Substitutions in a nanobody against a PepSY domain-containing protein from Gammaproteobacteria

Target: MKTLIKYLCIVFLLMVSRNIYAAPVNISQQQAASIAQQVNAGRVLGVKRKGDTYQVKILLGNGEVKIIQVDVSSGKIK

Starting nanobody, numbered sequentially like the target: QVQLVESGGGLVQAGGSLRLSCAASGSIAGANFVGWYRQAPGKQRELVAAIFRDRGLYYADSVKGRFTLSRDNAKNTVYLQMNSLKPEDTAVYYCNVIADDEYWGQGTQVTVSS

Predicted structure:
């Protein structure tokens, strides 16, 4: 009885752990724009995918226009 | 594929006016961004005026009240009316459109003499 319950708890923990490690999916253009805006507040003028990066063009509050590159797979700013 | 052709630049005395035109070879009605940049010698290119898809307008502080951006979607043309011109407005002016891709004109020289 106690041994079966211990076994069920271990199996449950392993199943939950496997679900937590689900493979990542690519970042959307919308997510890339949001990520870029968190680092550089401003108005997004456009997002273009160029290979493995999104090119996010942002109009900053000071009038500067900047291009932020966001990795498609990781969401990291390059 | 859209081509942009600027015109209307030239030499003008301070206090004068010019109207720049940017003719597009295709529709710009759905563009996310339509605007004008300028670049003076030895300076970085700066955004001067823009109209966004939501019809919001942007003007650089240095040109507010003097410059007016407009567009004619039937003619696929963007205009920049420049009034009360100053020597500081001397630059090459570039049309820029962001739609399915980003497009640039070749630039038109504006020179304002004192």
């Amino acid at each position: 009885m106690k041994t079966l319950i211990k076994y069920l708890c271990i199996v449950f923990l392993l199943m939950v752990s496997r679900n937590i490690y689900a493979a990542p999916v690519n970042i959307s253009q919308q997510q890339a724009a949001s990520i870029a805006q968190q680092v550089n507040a401003g108005r997004v003028l456009g997002v273009k995918r160029k290979g493995d990066t999104y090119q996010v063009k942002i109009l900053l509050g000071n009038g500067e226009v900047k291009i932020i590159q966001v990795d498609v797979s990781s969401g990291k700013i390059k | 594929q859209v081509q942009l052709v600027e015109s209307g630049g030239g030499l003008v005395q301070a206090g004068g006016s010019l109207r720049l035109s940017c003719a597009a070879s295709g529709s710009i009605a759905g563009a996310n961004f339509v605007g004008w940049y300028r670049q003076a010698p030895g300076k970085q290119r700066e955004l001067v005026a823009a109209i966004f898809r939501d019809r919001g307008l942007y003007y650089a502080d240095s040109v507010k009240g003097r410059f007016t951006l407009s567009r004619d979607n039937a003619k696929n043309t963007v205009y920049l009316q420049m009034n009360s011109l100053k020597p500081e407005d001397t630059a090459v002016y570039y049309c820029n459109v962001i739609a399915d891709d980003e497009y640039w004109g070749q630039g038109t020289q504006v020179t304002v003499s004192s």

Every structure and every effect on binding below is a computer prediction, not a measurement.

1. Q: The starting nanobody is the first parent, meaning the best design so far. In its CDR2, Phe52 rests against target Arg43, Leu45 and Leu59, and Tyr58 against Leu59 and Gly63; in CDR3, Asp101 pairs with target Lys48. Is predicted binding tighter or looser after F52Q+Y58L+D101E? A: Looser. No reliable binding arrangement emerges. Losing two aromatic rings may uncover the target's leucines, but no single substitution can be blamed.

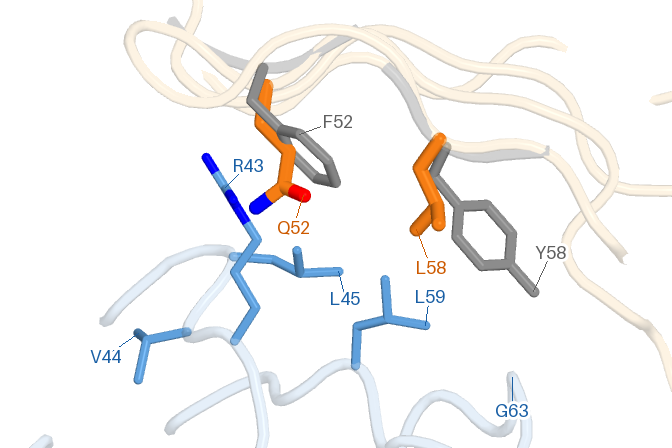
F52Q+Y58L overlaid on the parent's pose near target Arg43, Leu45, Leu59 and Gly63, with old side chains gray, new ones orange and target residues blue. These views use one predicted model apiece and draw its polar contacts as dashes; some don't hold up in repeat predictions, and the text doesn't count them.

2. Q: Binder Arg55, in CDR2, has no lasting contact with the target. Pick the word for the R55G variant's predicted binding: stronger or weaker? A: Stronger, and this design becomes the parent. Gly55 makes no lasting contact either, so any benefit seems indirect. Glycine may ease the loop's turn, or removing a positive charge may suit a surface rich in arginine and lysine.

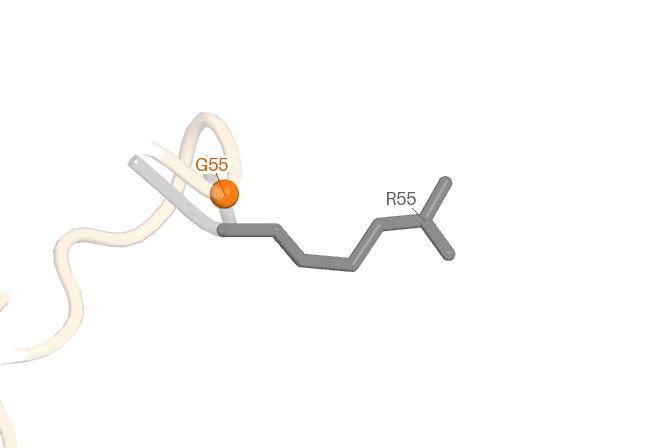
R55G, with no target residue near enough to draw.

3. Q: Binder Ala99, in CDR3, does not consistently reach the target. Weaker or stronger in the prediction: the binder with A99S? A: Neither, so the parent stays. Ser99 also lacks a steady contact, and its added hydroxyl apparently finds no partner on the target.

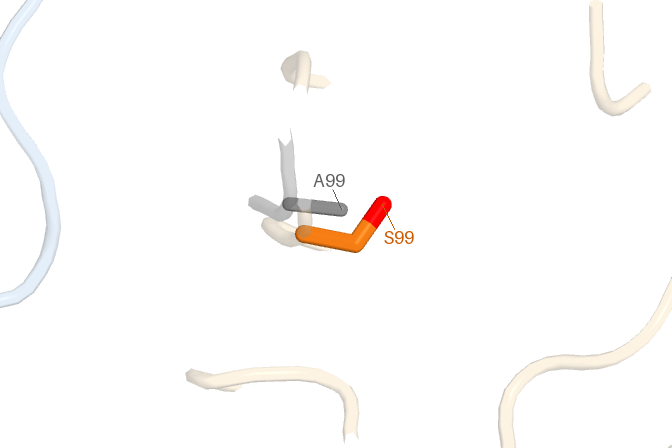
A99S, with no target residue in range.

4. Q: Binder Phe52 lies against target Arg43 and Leu45, Asp54 forms a salt bridge with Arg43, and CDR3's Ile98 touches Leu45. In predicted binding, is F52W+D54Y+I98L an improvement or a regression from the parent? A: A large regression. The complex can no longer be modelled with confidence. Crowding by larger rings, the lost charge pair or the reshaped side chain at 98 could each contribute.

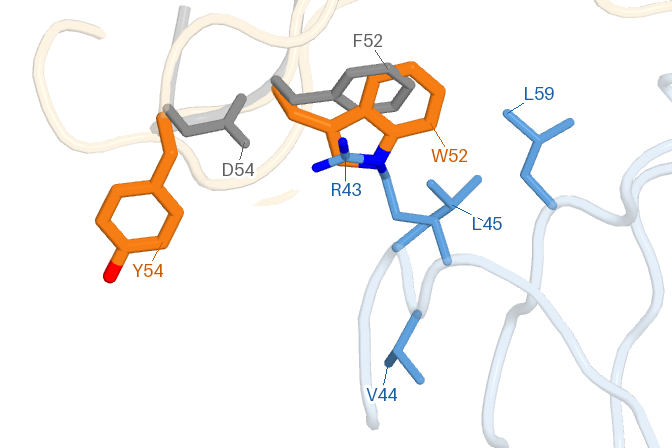
F52W+D54Y overlaid on the parent's pose, with target Arg43, Val44, Leu45 and Leu59.

5. Q: Binder Gly30, in CDR1, has no regular partner on the target. Is binding expected to be tighter or looser after G30N? A: Neither, really, and the parent is kept. Asn30 gains no steady contact, which suggests that this part of the loop lies outside the interface and has room for a side chain.

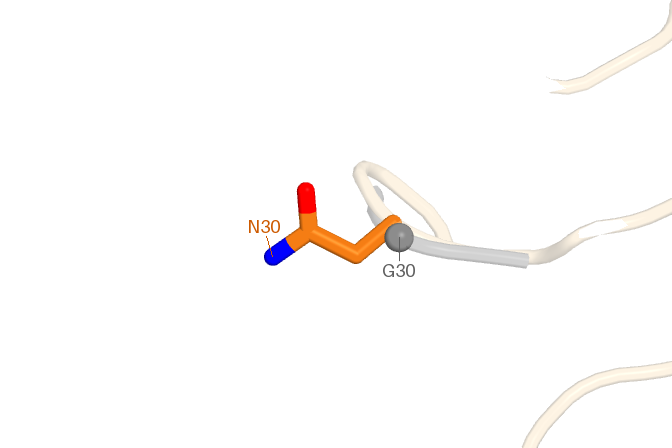
G30N, with no target residue close by.

6. Q: Binder Gly56, in CDR2, makes no persistent target contact. Which word fits the G56S variant's computed binding: stronger or weaker? A: Neither; about equal, so it is not adopted. Ser56 does form a hydrogen bond to target Arg43. An exposed hydrogen bond often just replaces one to water, which may be why it adds little.

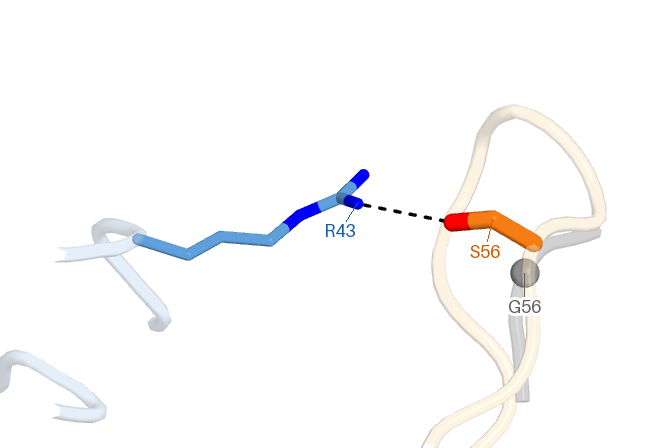
G56S beside target Arg43.

7. Q: In the current parent, binder Tyr58 leans on target Leu59. Weaker or stronger, as modelled: the binder with Y58H? A: Neither, and Tyr58 stays. His58 keeps the contact with Leu59, so a smaller, more polar ring seems to cover this leucine about as well.

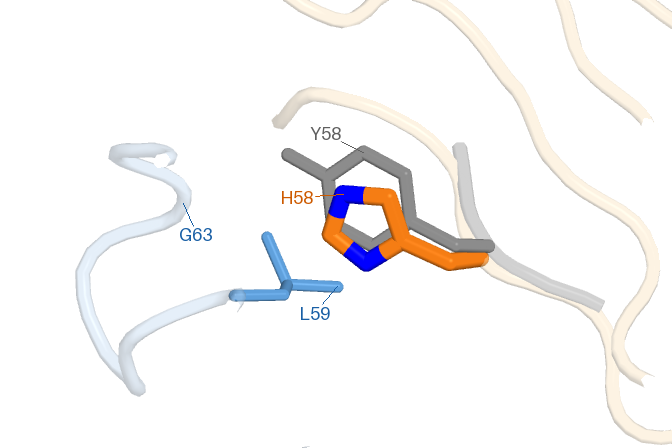
Y58H with target Leu59 and Gly63.

8. Q: Binder Asp54, in CDR2, holds a salt bridge with target Arg43. For predicted binding, is the D54L variant an improvement or a regression? A: A large regression, with no dependable placement on the target. Leucine is similar in shape to aspartate but can neither balance arginine's charge nor accept its hydrogen bonds, so the acidic group probably helps anchor this loop.

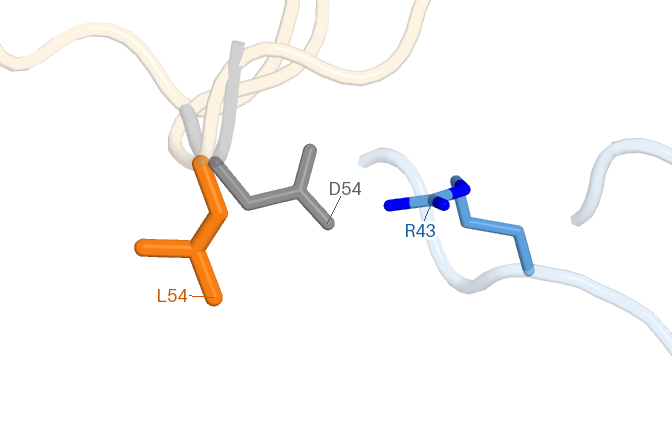
D54L overlaid on the parent's pose, next to target Arg43.

9. Q: Binder Phe33, in CDR1, sits against target Leu45. Tighter or looser predicted binding after F33N? A: Tighter, making this the new parent. Asn33 still touches Leu45. Elsewhere, binder Leu47 gains contact with Leu45, Ile98 reaches target Gly46, and Glu102 adds a salt bridge to target Lys48, while framework Tyr37 leaves target Val65. The smaller side chain may let the binder settle more closely along the target's strand.

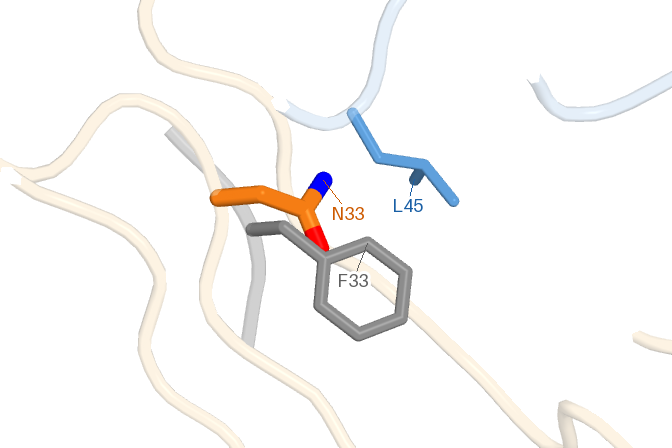
F33N against target Leu45.

10. Q: Binder Glu102, in CDR3, now forms salt bridges with both target Lys48 and Lys57. Choose a word for the E102Y variant's expected binding: stronger or weaker? A: Much weaker, and no trustworthy complex is found. Tyrosine puts a bulky, neutral ring where a negative charge served two lysines, so lost attraction and crowding are both plausible causes.

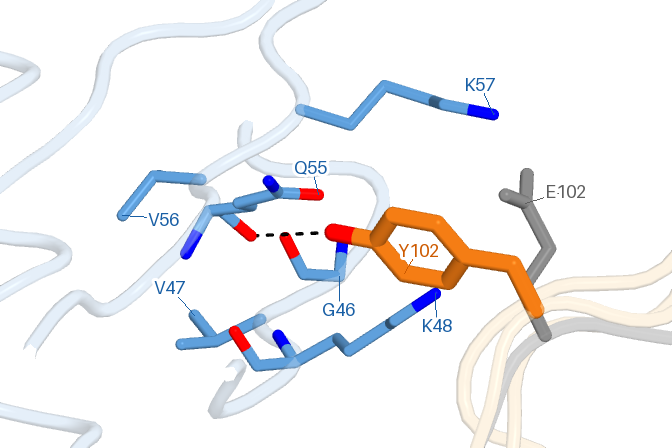
E102Y among target residues including Lys48, Gln55 and Lys57.

11. Q: Binder Phe52 covers target Arg43 and Leu45. Weaker or stronger by prediction: the binder with F52E? A: Far weaker. The binder has no well-defined position on the target. Although glutamate could in principle pair with Arg43, this spot seems to need a flat, nonpolar surface that can lie against both the arginine and the leucine.

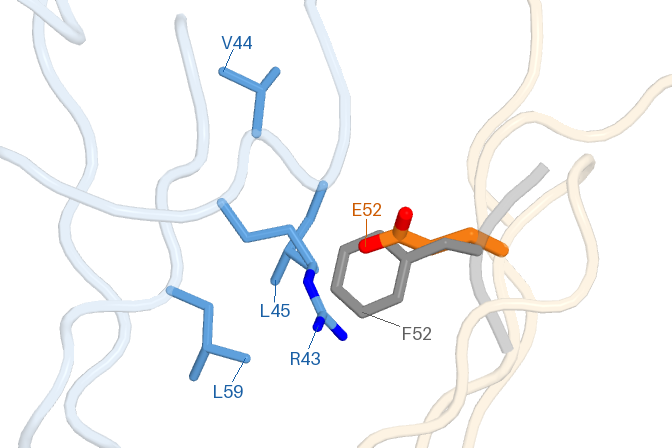
F52E with target Arg43, Val44, Leu45 and Leu59.

12. Q: Binder Asn33 touches target Leu45, Phe52 rests on Arg43 and Leu45, and Asp54 only grazes Arg43 in this parent. Is N33L+F52Y+D54S a predicted improvement or regression in binding? A: A large regression, leaving the binding arrangement uncertain. Removing the acid at 54 may hurt, as it appeared to in design 8, but the nonpolar side chain at 33 or the extra hydroxyl at 52 could also matter.

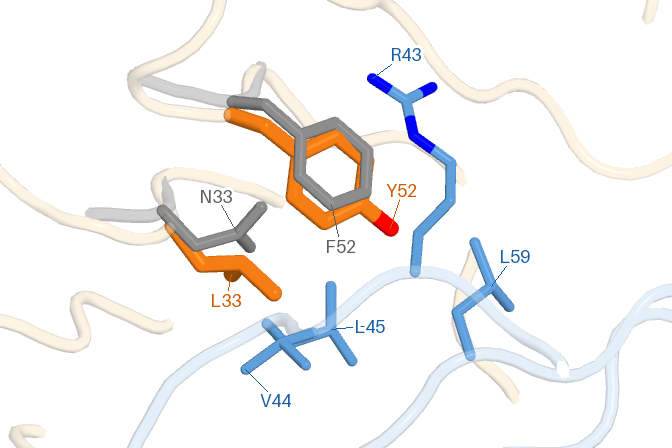
F52Y+N33L overlaid on the parent's pose, with target Arg43, Val44, Leu45 and Leu59.

13. Q: Binder Leu57, in CDR2, just brushes target Arg43. Is modelled binding tighter or looser after L57T? A: Neither, really, so the parent stands. Thr57 makes a backbone hydrogen bond to Arg43, binder Phe52 adds contact with target Val44, and binder Asp101 forms a salt bridge with target Lys48. The contacts do not explain why these additions bring no clear gain.

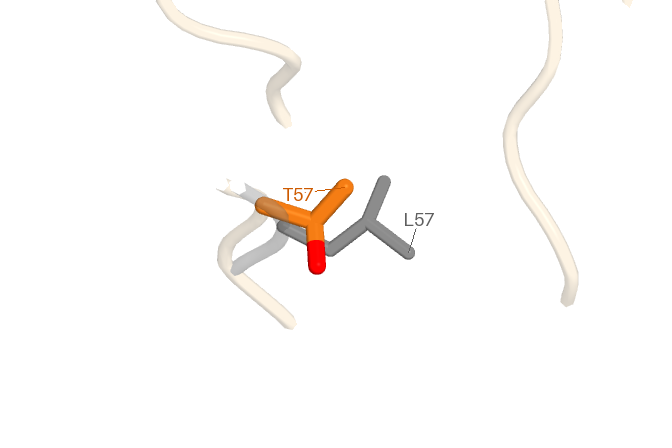
L57T, with no target residue near enough to show.

14. Q: Binder Ile98, in CDR3, lies on target Leu45 and Gly46. Pick the word for the I98Y variant's predicted binding: stronger or weaker? A: Stronger, and it takes over as parent. Tyr98 keeps both contacts and extends to target Val47 and Lys57. Binder Asn33 gains a hydrogen bond to the backbone of Leu45, while binder Leu47 loses touch with that residue. Glycine has no side chain, so Gly46 probably leaves a shallow space that a broad ring fills well.

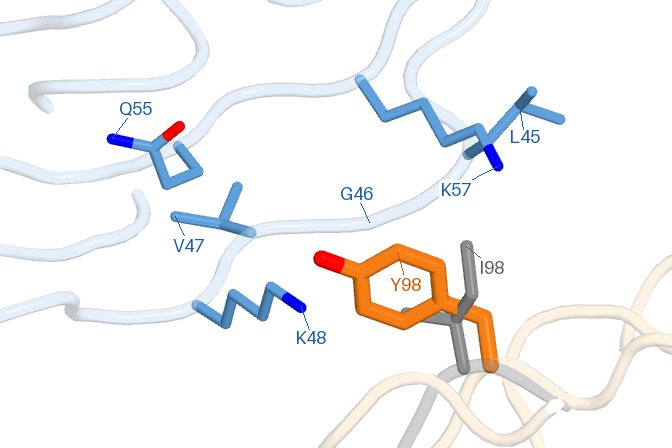
I98Y with target Leu45, Gly46, Val47, Lys48, Gln55 and Lys57.

15. Q: In this parent, binder Glu102 forms a salt bridge with target Lys57 alone. Weaker or stronger, as computed: the binder with E102D? A: Far weaker, so Glu102 stays. Asp102 retains the salt bridge to Lys57 with a side chain one carbon shorter, and the contacts do not account for the drop.

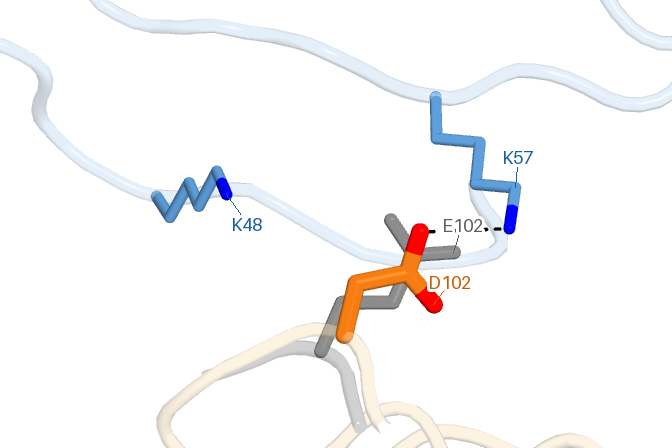
E102D near target Lys48 and Lys57.

16. Q: Binder Leu57 and Ala99 have no steady target contacts here, while Glu102 pairs with target Lys57. In expected binding, is L57T+A99S+E102D an improvement or a regression from the parent? A: An improvement, and all three substitutions carry forward. Their own contacts are faint: Thr57 with target Arg43, Ser99 with Val47 and Lys48, and Asp102 with Lys48 and Lys57. Binder Asn33 gains a hydrogen bond to the backbone of target Val44, Asn96 gains one to Lys57, and Tyr98 trades contact with Leu45 for Lys48. None of the three helped when tried alone, though L57T and A99S were tested on earlier parents. Together they may let the loops sit differently.

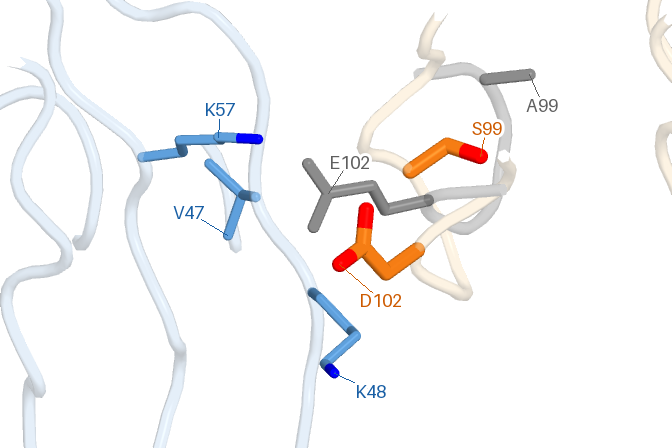
E102D+A99S with target Val47, Lys48 and Lys57.

17. Q: Binder Asp101, in CDR3, makes only glancing contact with target Lys48. Tighter or looser predicted binding after D101K? A: Neither, really, and Asp101 is kept. Lys101 skims Lys48 in the same way. That a charge reversal is tolerated suggests this position is largely exposed to solvent in the current parent.

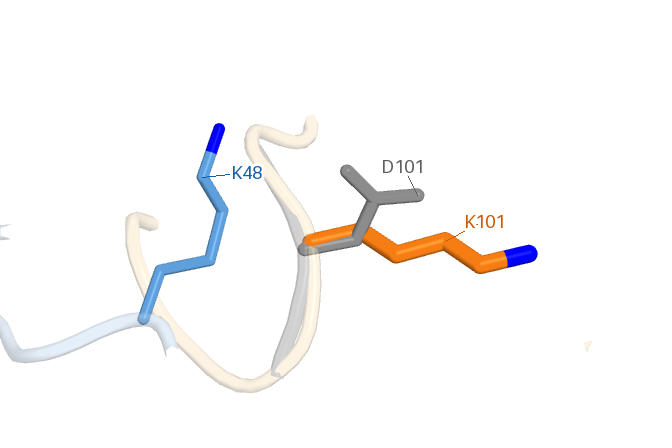
D101K beside target Lys48.

18. Q: Binder Tyr98 now spreads across target Gly46, Val47, Lys48, Gln55, Lys57 and Ile67. Which word suits the Y98L variant's modelled binding: stronger or weaker? A: Much weaker, with no convincing docked arrangement. Leucine probably cannot span the patch that the ring covers. Earlier parents managed with isoleucine here, so branching may matter, or the interface may have come to depend on tyrosine.

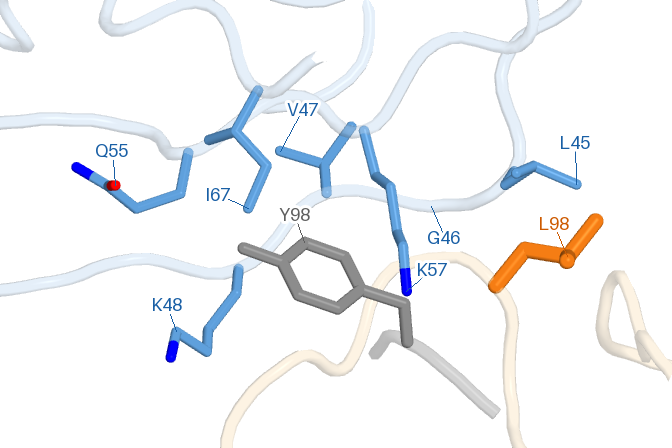
Y98L overlaid on the parent's pose, among target residues including Gly46, Val47, Lys48, Gln55, Lys57 and Ile67.

19. Q: Binder Phe52 contacts target Arg43 and Leu45, Tyr58 contacts Leu59 and Gly63, and Ser99 lightly touches Val47 and Lys48. Weaker or stronger in the prediction: the binder with F52R+Y58S+S99L? A: Far weaker, and the binder cannot be placed reliably. Two rings are lost and a positive charge arrives beside Arg43. Either could be costly, though their effects cannot be separated from that of Leu99.

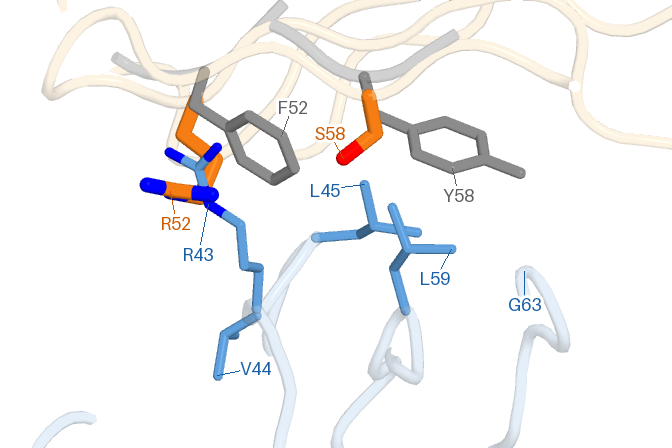
F52R+Y58S overlaid on the parent's pose, with target Arg43, Leu45, Leu59 and Gly63.

The best overall is design 16, which carries F33N+R55G+L57T+I98Y+A99S+E102D. It is predicted to bind far better than the starting nanobody, with a confidently modelled interface.

Final sequence: QVQLVESGGGLVQAGGSLRLSCAASGSIAGANNVGWYRQAPGKQRELVAAIFRDGGTYYADSVKGRFTLSRDNAKNTVYLQMNSLKPEDTAVYYCNVYSDDDYWGQGTQVTVSS

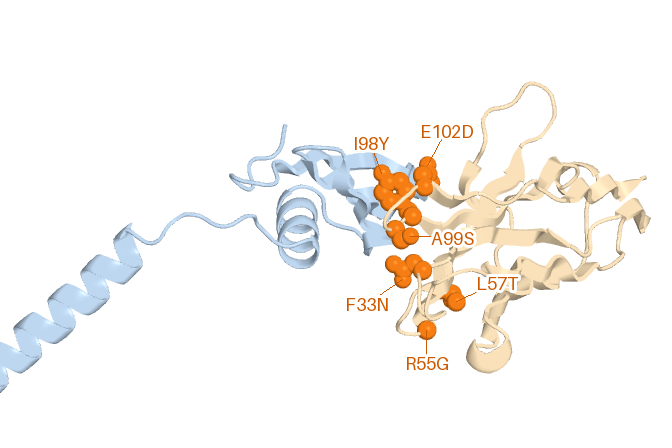
The whole final complex, with the target pale blue, the binder pale orange and side chains that differ from the start as orange spheres.

The predictions favor a binder that covers the target's strands with aromatic rings and meets their exposed backbone and basic side chains with polar groups. Binder position 98 favors tyrosine, lying over target Gly46 and its neighbors. Position 52 favors phenylalanine against target Arg43 and Leu45: every design replacing it fares worse, though only glutamate is tested alone. Position 54 favors an acid facing Arg43, and position 33 a small polar residue, asparagine, that hydrogen bonds to the backbone of Val44 and Leu45.

At binder position 58, either tyrosine or histidine serves against target Leu59. Binder Leu47 covers target Leu59 and Val65, and binder Tyr37 and Asn96 hydrogen bond to target Lys57, but these three positions are never varied. Glycine is preferred to arginine at binder position 55, while 30, 56 and 101 tolerate the single substitutions tried.

The predictions argue against glutamate at binder position 52, leucine at 54 or 98, and tyrosine at 102. They favor an acid at 102, near the target's lysines, but aspartate helps only in the design that also has Thr57 and Ser99, so those three are best kept together.